# Side-chain replacements in a minibinder for an NlpC/P60 protein

The target is an NlpC/P60 domain-containing protein from Gammaproteobacteria.

Target sequence: MLFRALGLVGTPYRYGGNTPDSGFDCSGLIGYVYRDAAGIALPRSTRELISLRAPSVKREALQAGDLVFFATAGGGKVSHAGIYVGEGRFVHAPSSGGTVRLDSLSTAYWLKSYIDAKRVLSPDRLARTP

Starting minibinder: SKEFFKIFDETFEQFARDHPEVSKNQLKKIGEFGKMNGIFMRLRAVGRGEKLSEEELRQFIYGFMEEVLNDPELRLYIQ

A model of the two together, with the target as the first chain:
């Protein structure tokens, strides 16, 4: 199902997009992955996502699946989001165009704009490494 | 704890050794496909409360990369 992978087969950013065929915006990608992975319907906008009644997660406690939030226009207002995937990295559909991609939380741009993370999936359901 | 990206790197190195006919540029693109599909497969397992063994994850990642080699539509994207 996901082997026609979002980044490699040229799934473009699309405002309001939420499928591989129509393209994605950042919240659309998150909604697609959570519906596919866990059968969970998430709110459509980044503002609603950051307002979910879910535990905030400190950066040093991030686990794969956690939502990460950014204020890319400054001022502390959420404007972008992605899914943490381990080892300081997250996947997202960048609003600047291009395709779904992997970026690092440690780069200056993402570090400077980082504001919060939320855990929507139960810790008991996360895969643990031995 | 270490895990996905190290497992991916080892799997990709084995895939590259198994396919010496594939160019470096094609291998890089195939590897990005395998990495991203592996990430989403792992997220699916987390969302469903399933545990993937290291061996299962290697097999899924390797198989994703084999699919790109064997799928004419996907090969257009790796050129």
């Amino acid at each position: 199902m996901l082997f026609r992978a979002l980044g490699l087969v040229g799934t473009p950013y699309r405002y309001g997009g939420n499928t591989p065929d129509s393209g994605f915006d950042c919240s659309g990608l998150i909604g697609y992955v959570y519906r596919d992975a866990a059968g969970i319907a998430l709110p459509r906008s980044t503002r609603e996502l950051i307002s979910l009644r879910a535990p905030s997660v400190k950066r040093e406690a991030l686990q794969a699946g956690d939502l990460v939030f950014f204020a890319t226009a400054g001022g502390g207002k959420v404007s972008h989001a992605g899914i943490y995937v381990g080892e300081g990295r997250f996947v997202h559909a960048p609003s600047s165009g291009g395709t779904v991609r992997l970026d690092s939380l440690s780069t200056a741009y993402w570090l400077k704009s980082y504001i919060d993370a939320k855990r929507v999936l139960s810790p008991d359901r996360l895969a643990r490494t031995p | 704890s270490k895990e996905f990206f190290k497992i991916f790197d080892e799997t990709f190195e084995q895939f590259a050794r198994d396919h010496p006919e594939v160019s470096k540029n094609q291998l890089k693109k195939i590897g990005e496909f395998g990495k991203m599909n592996g990430i989403f497969m792992r997220l699916r397992a987390v969302g469903r409360g399933e545990k993937l063994s290291e061996e299962e994850l290697r097999q899924f990642i390797y198989g994703f990369m084999e699919e790109v080699l064997n799928d004419p539509e996907l090969r257009l994207y790796i050129q």

The structures and binding effects described here are computed predictions, not laboratory measurements.

## Helix 2 and the target's nonpolar surface

The first trial, G34K, ranks far lower than the starting design, which remains the incumbent. Binder G34 has no consistent target contact, yet with lysine there the binder cannot be placed reliably. The position may lack room for a long side chain, though the contacts do not establish that.

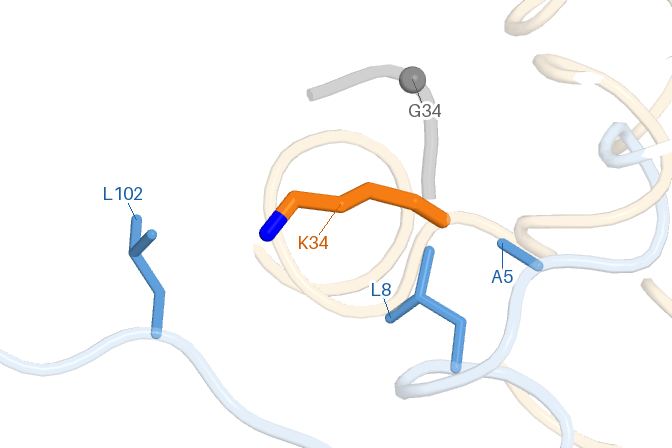
G34K overlaid on the earlier pose, with the old residue in gray, the new in orange, and target A5, L8 and L102 in blue. These views use one predicted model apiece and draw its polar contacts as dashes; some don't hold up in repeat predictions, and the text doesn't count them.

With I39L, the design is predicted to bind worse. Binder I39 rests against target V85 and L102, whereas the leucine variant has no well-defined binding mode. Both side chains are nonpolar and equal in size, so the fit probably depends on where they branch.

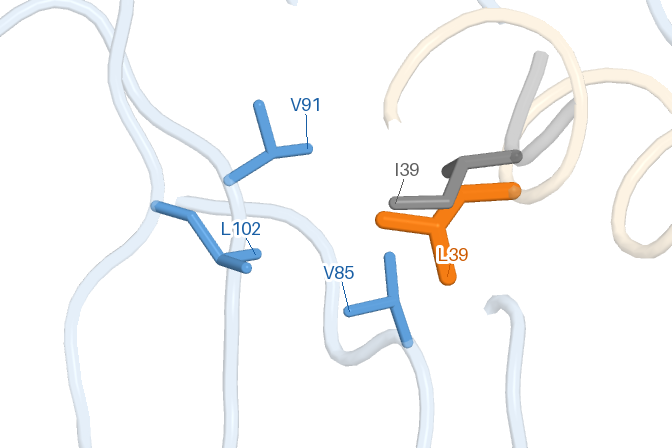
I39L with target V85, V91 and L102.

N37F is also expected to hurt. Binder N37 lies against target A5, and the docking becomes uncertain with phenylalanine. A rigid ring may be too bulky for a spot that accommodates a small polar amide.

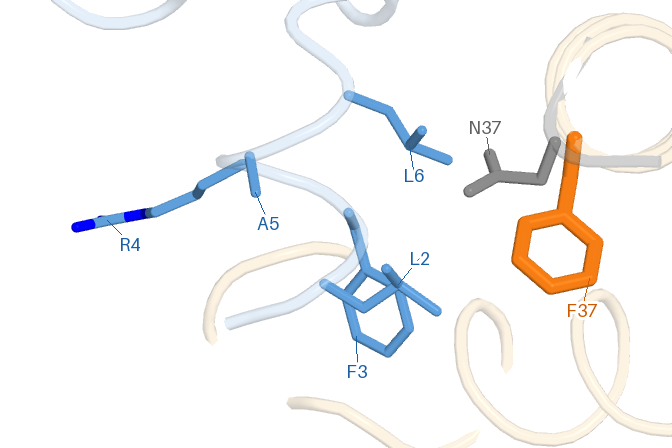
N37F beside target L2, F3, R4, A5 and L6.

The double replacement G34Y/L43W gives a much poorer predicted binder. In the incumbent, binder L43 meets target A64 and I83 while G34 has no regular partner; the variant has no dependable placement. Both replacements add large rings, so crowding is plausible, but neither can be blamed individually.

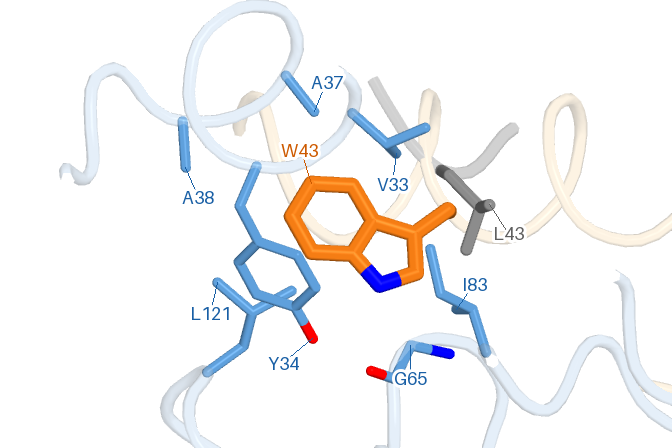
L43W overlaid on the earlier pose, among target V33, Y34, A37, A38, G65, I83 and L121.

## The binder's N-terminus and target E87

Under F5W/G49S, the modelled interaction gets much weaker. Binder F5 lies across target E87, R89 and L102, presumably using the aliphatic stems of the charged pair, while binder G49 sits in a loop without a lasting contact. The variant's orientation is unresolved, and this trial cannot separate the larger ring from the altered loop.

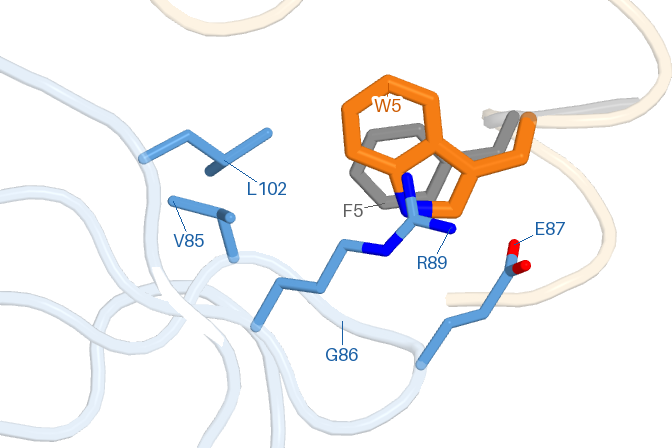
F5W overlaid on the earlier pose, with target V85, G86, E87, R89 and L102.

F4R ranks far below the incumbent. Binder F4, in helix 1, only grazes target E87, which hardly explains why the arginine variant has no convincing binding mode. Perhaps the ring supports the binder's own fold.

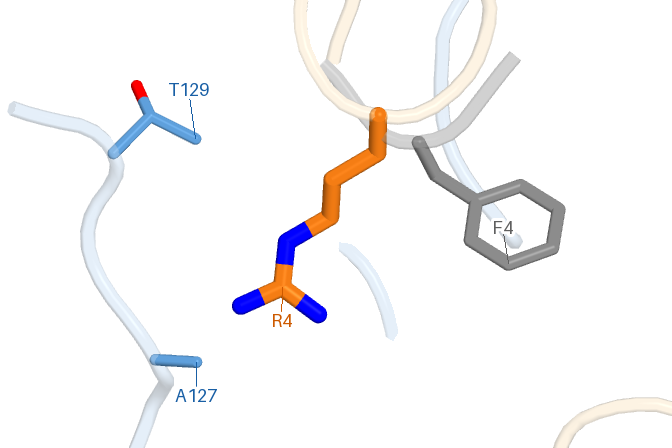
F4R overlaid on the earlier pose, with target A127 and T129.

E3S is predicted to bind better and becomes the incumbent. Binder E3, just ahead of helix 1, brushes target E87, putting two negative charges near each other. Serine instead forms a hydrogen bond to E87, so the gain likely comes from trading repulsion for a polar attraction. Elsewhere, binder D71 picks up a salt bridge to target R4.

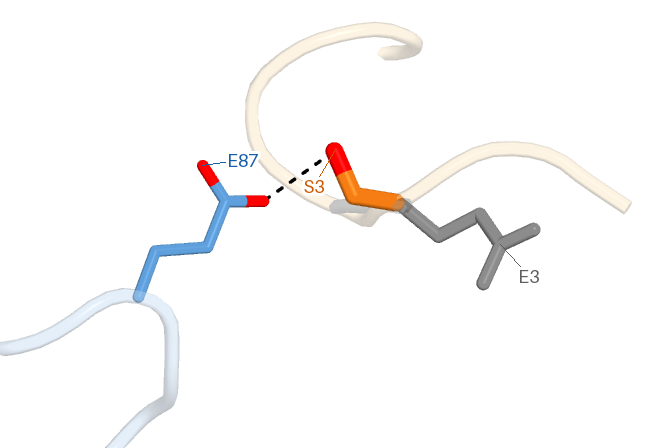
E3S with target E87, the old binder overlaid on the new pose.

## The C-terminal end of helix 2 and its loop

R48V, made on the E3S design, is expected to hurt badly. Binder R48 hydrogen-bonds to the backbone of target D36, and the valine variant cannot be positioned with confidence. Valine's short, nonpolar side chain cannot donate such a bond and is less comfortable in a helix; either could contribute.

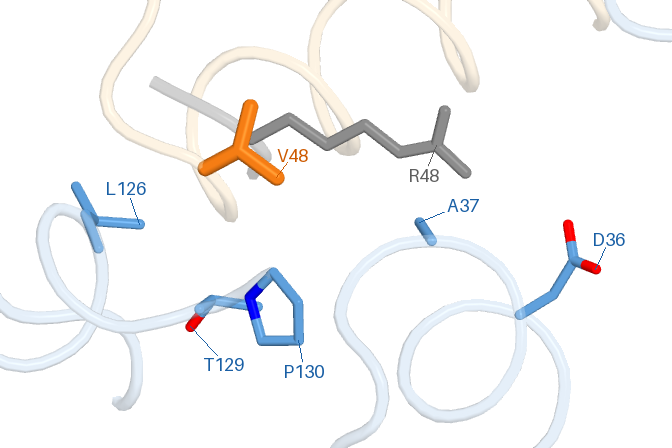
R48V with target D36, A37, L126, T129 and P130.

The next trial, V46A, yields a far poorer predicted binder. Binder V46 makes only glancing contact with target A64, L121 and L126, but trimming it leaves the docking in doubt. Its methyl groups may help close off the edge of the interface, although such light contacts do not account for so large a loss.

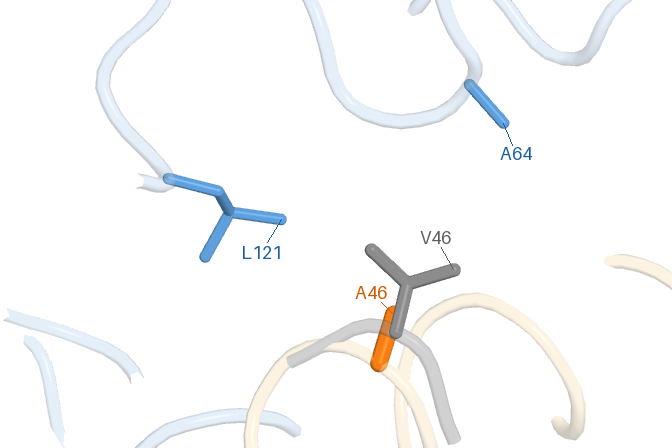
V46A with target A64 and L121.

G49P is predicted to bind much worse. Binder G49 has no persistent target contact to lose, yet the proline variant finds no settled orientation. Glycine allows backbone angles that proline forbids, so I suspect a distorted turn out of helix 2.

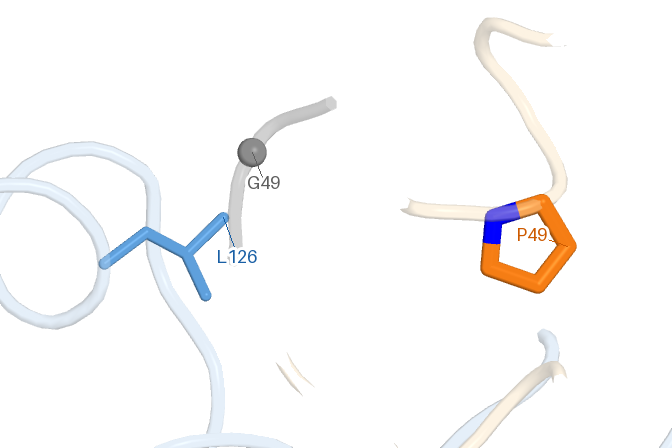
G49P overlaid on the earlier pose, with target L126.

## In and around the nonpolar contact surface

M41F/L76K ranks higher, and both replacements join E3S in the incumbent. Neither binder position, 41 in helix 2 or 76 in helix 4, holds a consistent target contact before or after, so the contacts leave this gain unexplained. An effect within the binder is possible, and the credit cannot be divided between the two.

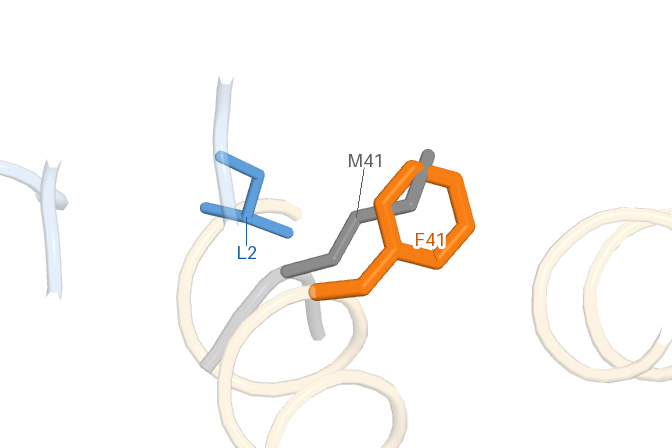
M41F with target L2.

The modelled interaction becomes far weaker with F5I. The binder gives up the ring that covered target E87, R89 and L102, and no reliable arrangement emerges. Isoleucine probably cannot reproduce that broad, flat face. The earlier F5W result is compatible with a specific preference for phenylalanine, though G49S accompanied it.

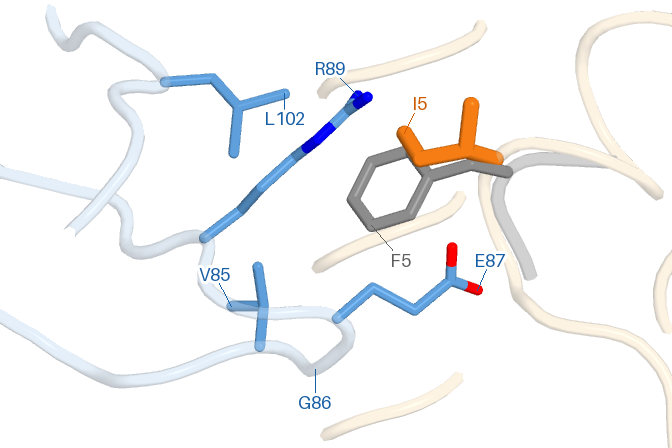
F5I overlaid on the earlier pose, with target V85, G86, E87, R89 and L102.

G47L makes a better predicted binder and is carried forward. Binder G47 only skims target A37, A38 and L121, whereas leucine nestles against Y34, A37 and L121. It likely fills vacant nonpolar space, and it may also steady helix 2, since leucine favors helices more than glycine does.

Neighboring contacts shift too. Binder F40 gains target L29, binder L43 exchanges target A64 for V33, and binder R48 settles against target A37, while binder M36 loses target V91.

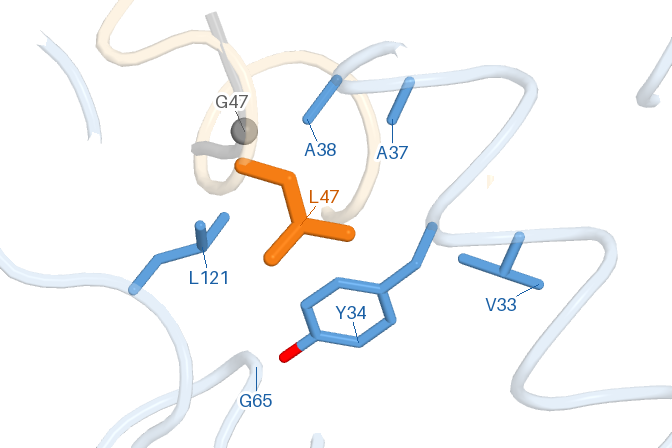
G47L among target V33, Y34, A37, A38, G65 and L121.

## The flanking helices and target R4

E67R ranks about level with the incumbent and is not kept. Binder E67, in helix 3, forms a salt bridge with target R4; arginine gives that up and merely brushes target F3. Meanwhile, binder N37 gains a hydrogen bond to the backbone of target L6, binder F64 also meets L6, and binder F40 and R44 lose target F3. These shifts may offset one another, or the salt bridge may contribute little.

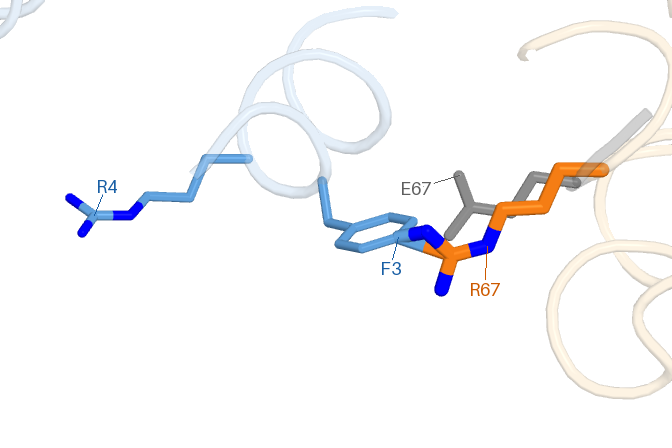
E67R with target F3 and R4.

Predicted binding is essentially unchanged by K6E, so the incumbent stands. Neither lysine nor glutamate at this helix 1 position holds on to the target, which probably explains why reversing the charge is tolerated. A new contact between binder Y77 and target L8 brings no evident benefit.

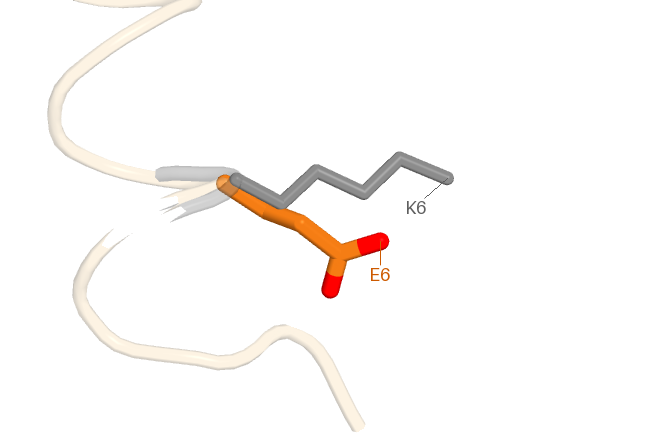
K6E, with no target residue near enough to draw.

L74N is expected neither to help nor to hurt appreciably, and it is left out. Binder L74, in helix 4, lightly touches target R4, and asparagine touches target L6 just as lightly. The interface seems to ask little of either side chain.

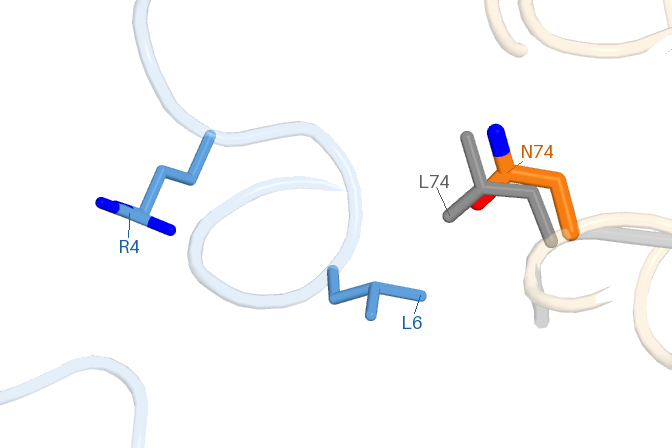
L74N with target R4 and L6.

## The interface as a whole

The best design overall carries E3S/M41F/G47L/L76K. It ranks far higher than the start, and its interface is predicted with confidence.

Final sequence: SKSFFKIFDETFEQFARDHPEVSKNQLKKIGEFGKMNGIFFRLRAVLRGEKLSEEELRQFIYGFMEEVLNDPELRKYIQ

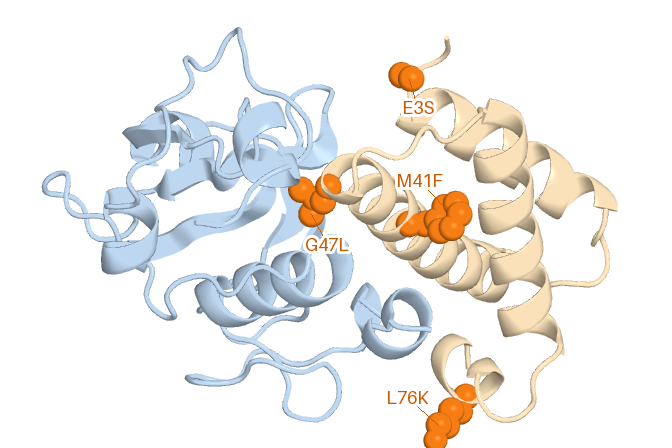
The final complex, with the target in pale blue, the binder in pale orange, and the side chains of E3S/M41F/G47L/L76K as orange spheres.

The predictions favor a binder whose helix 2 presents a closely fitted nonpolar face. At its center, the ring of F40 contacts target F3, L6, L8, L29, V33 and V91. Binder F33, M36 and L43 extend that face, although none of these four was varied alone. Among the side chains compared, the preferences are isoleucine at 39 against target V85 and L102, valine at 46 beside target A64, and leucine at 47 against target Y34, A37 and L121. From helix 1, phenylalanine at 5 covers target E87, R89 and L102.

Polar contacts border this core. A small neutral hydrogen-bonding residue is favored at binder position 3, facing target E87, and arginine at 48 reaches the backbone of target D36 and A37. Binder R42 hydrogen-bonds to the backbone of target V85, and binder R44 pairs with target D36, though neither was tested. The salt bridge from binder E67 to target R4 appears replaceable, and binder positions 6 and 74 tolerate the changes tried.

The predictions argue against an acid at binder position 3, a large residue at 34, a bulky ring at 37 and proline at 49. They also discourage giving up binder F4 or V46 merely because their contacts look light: even residues at the margin can be essential to the modelled complex.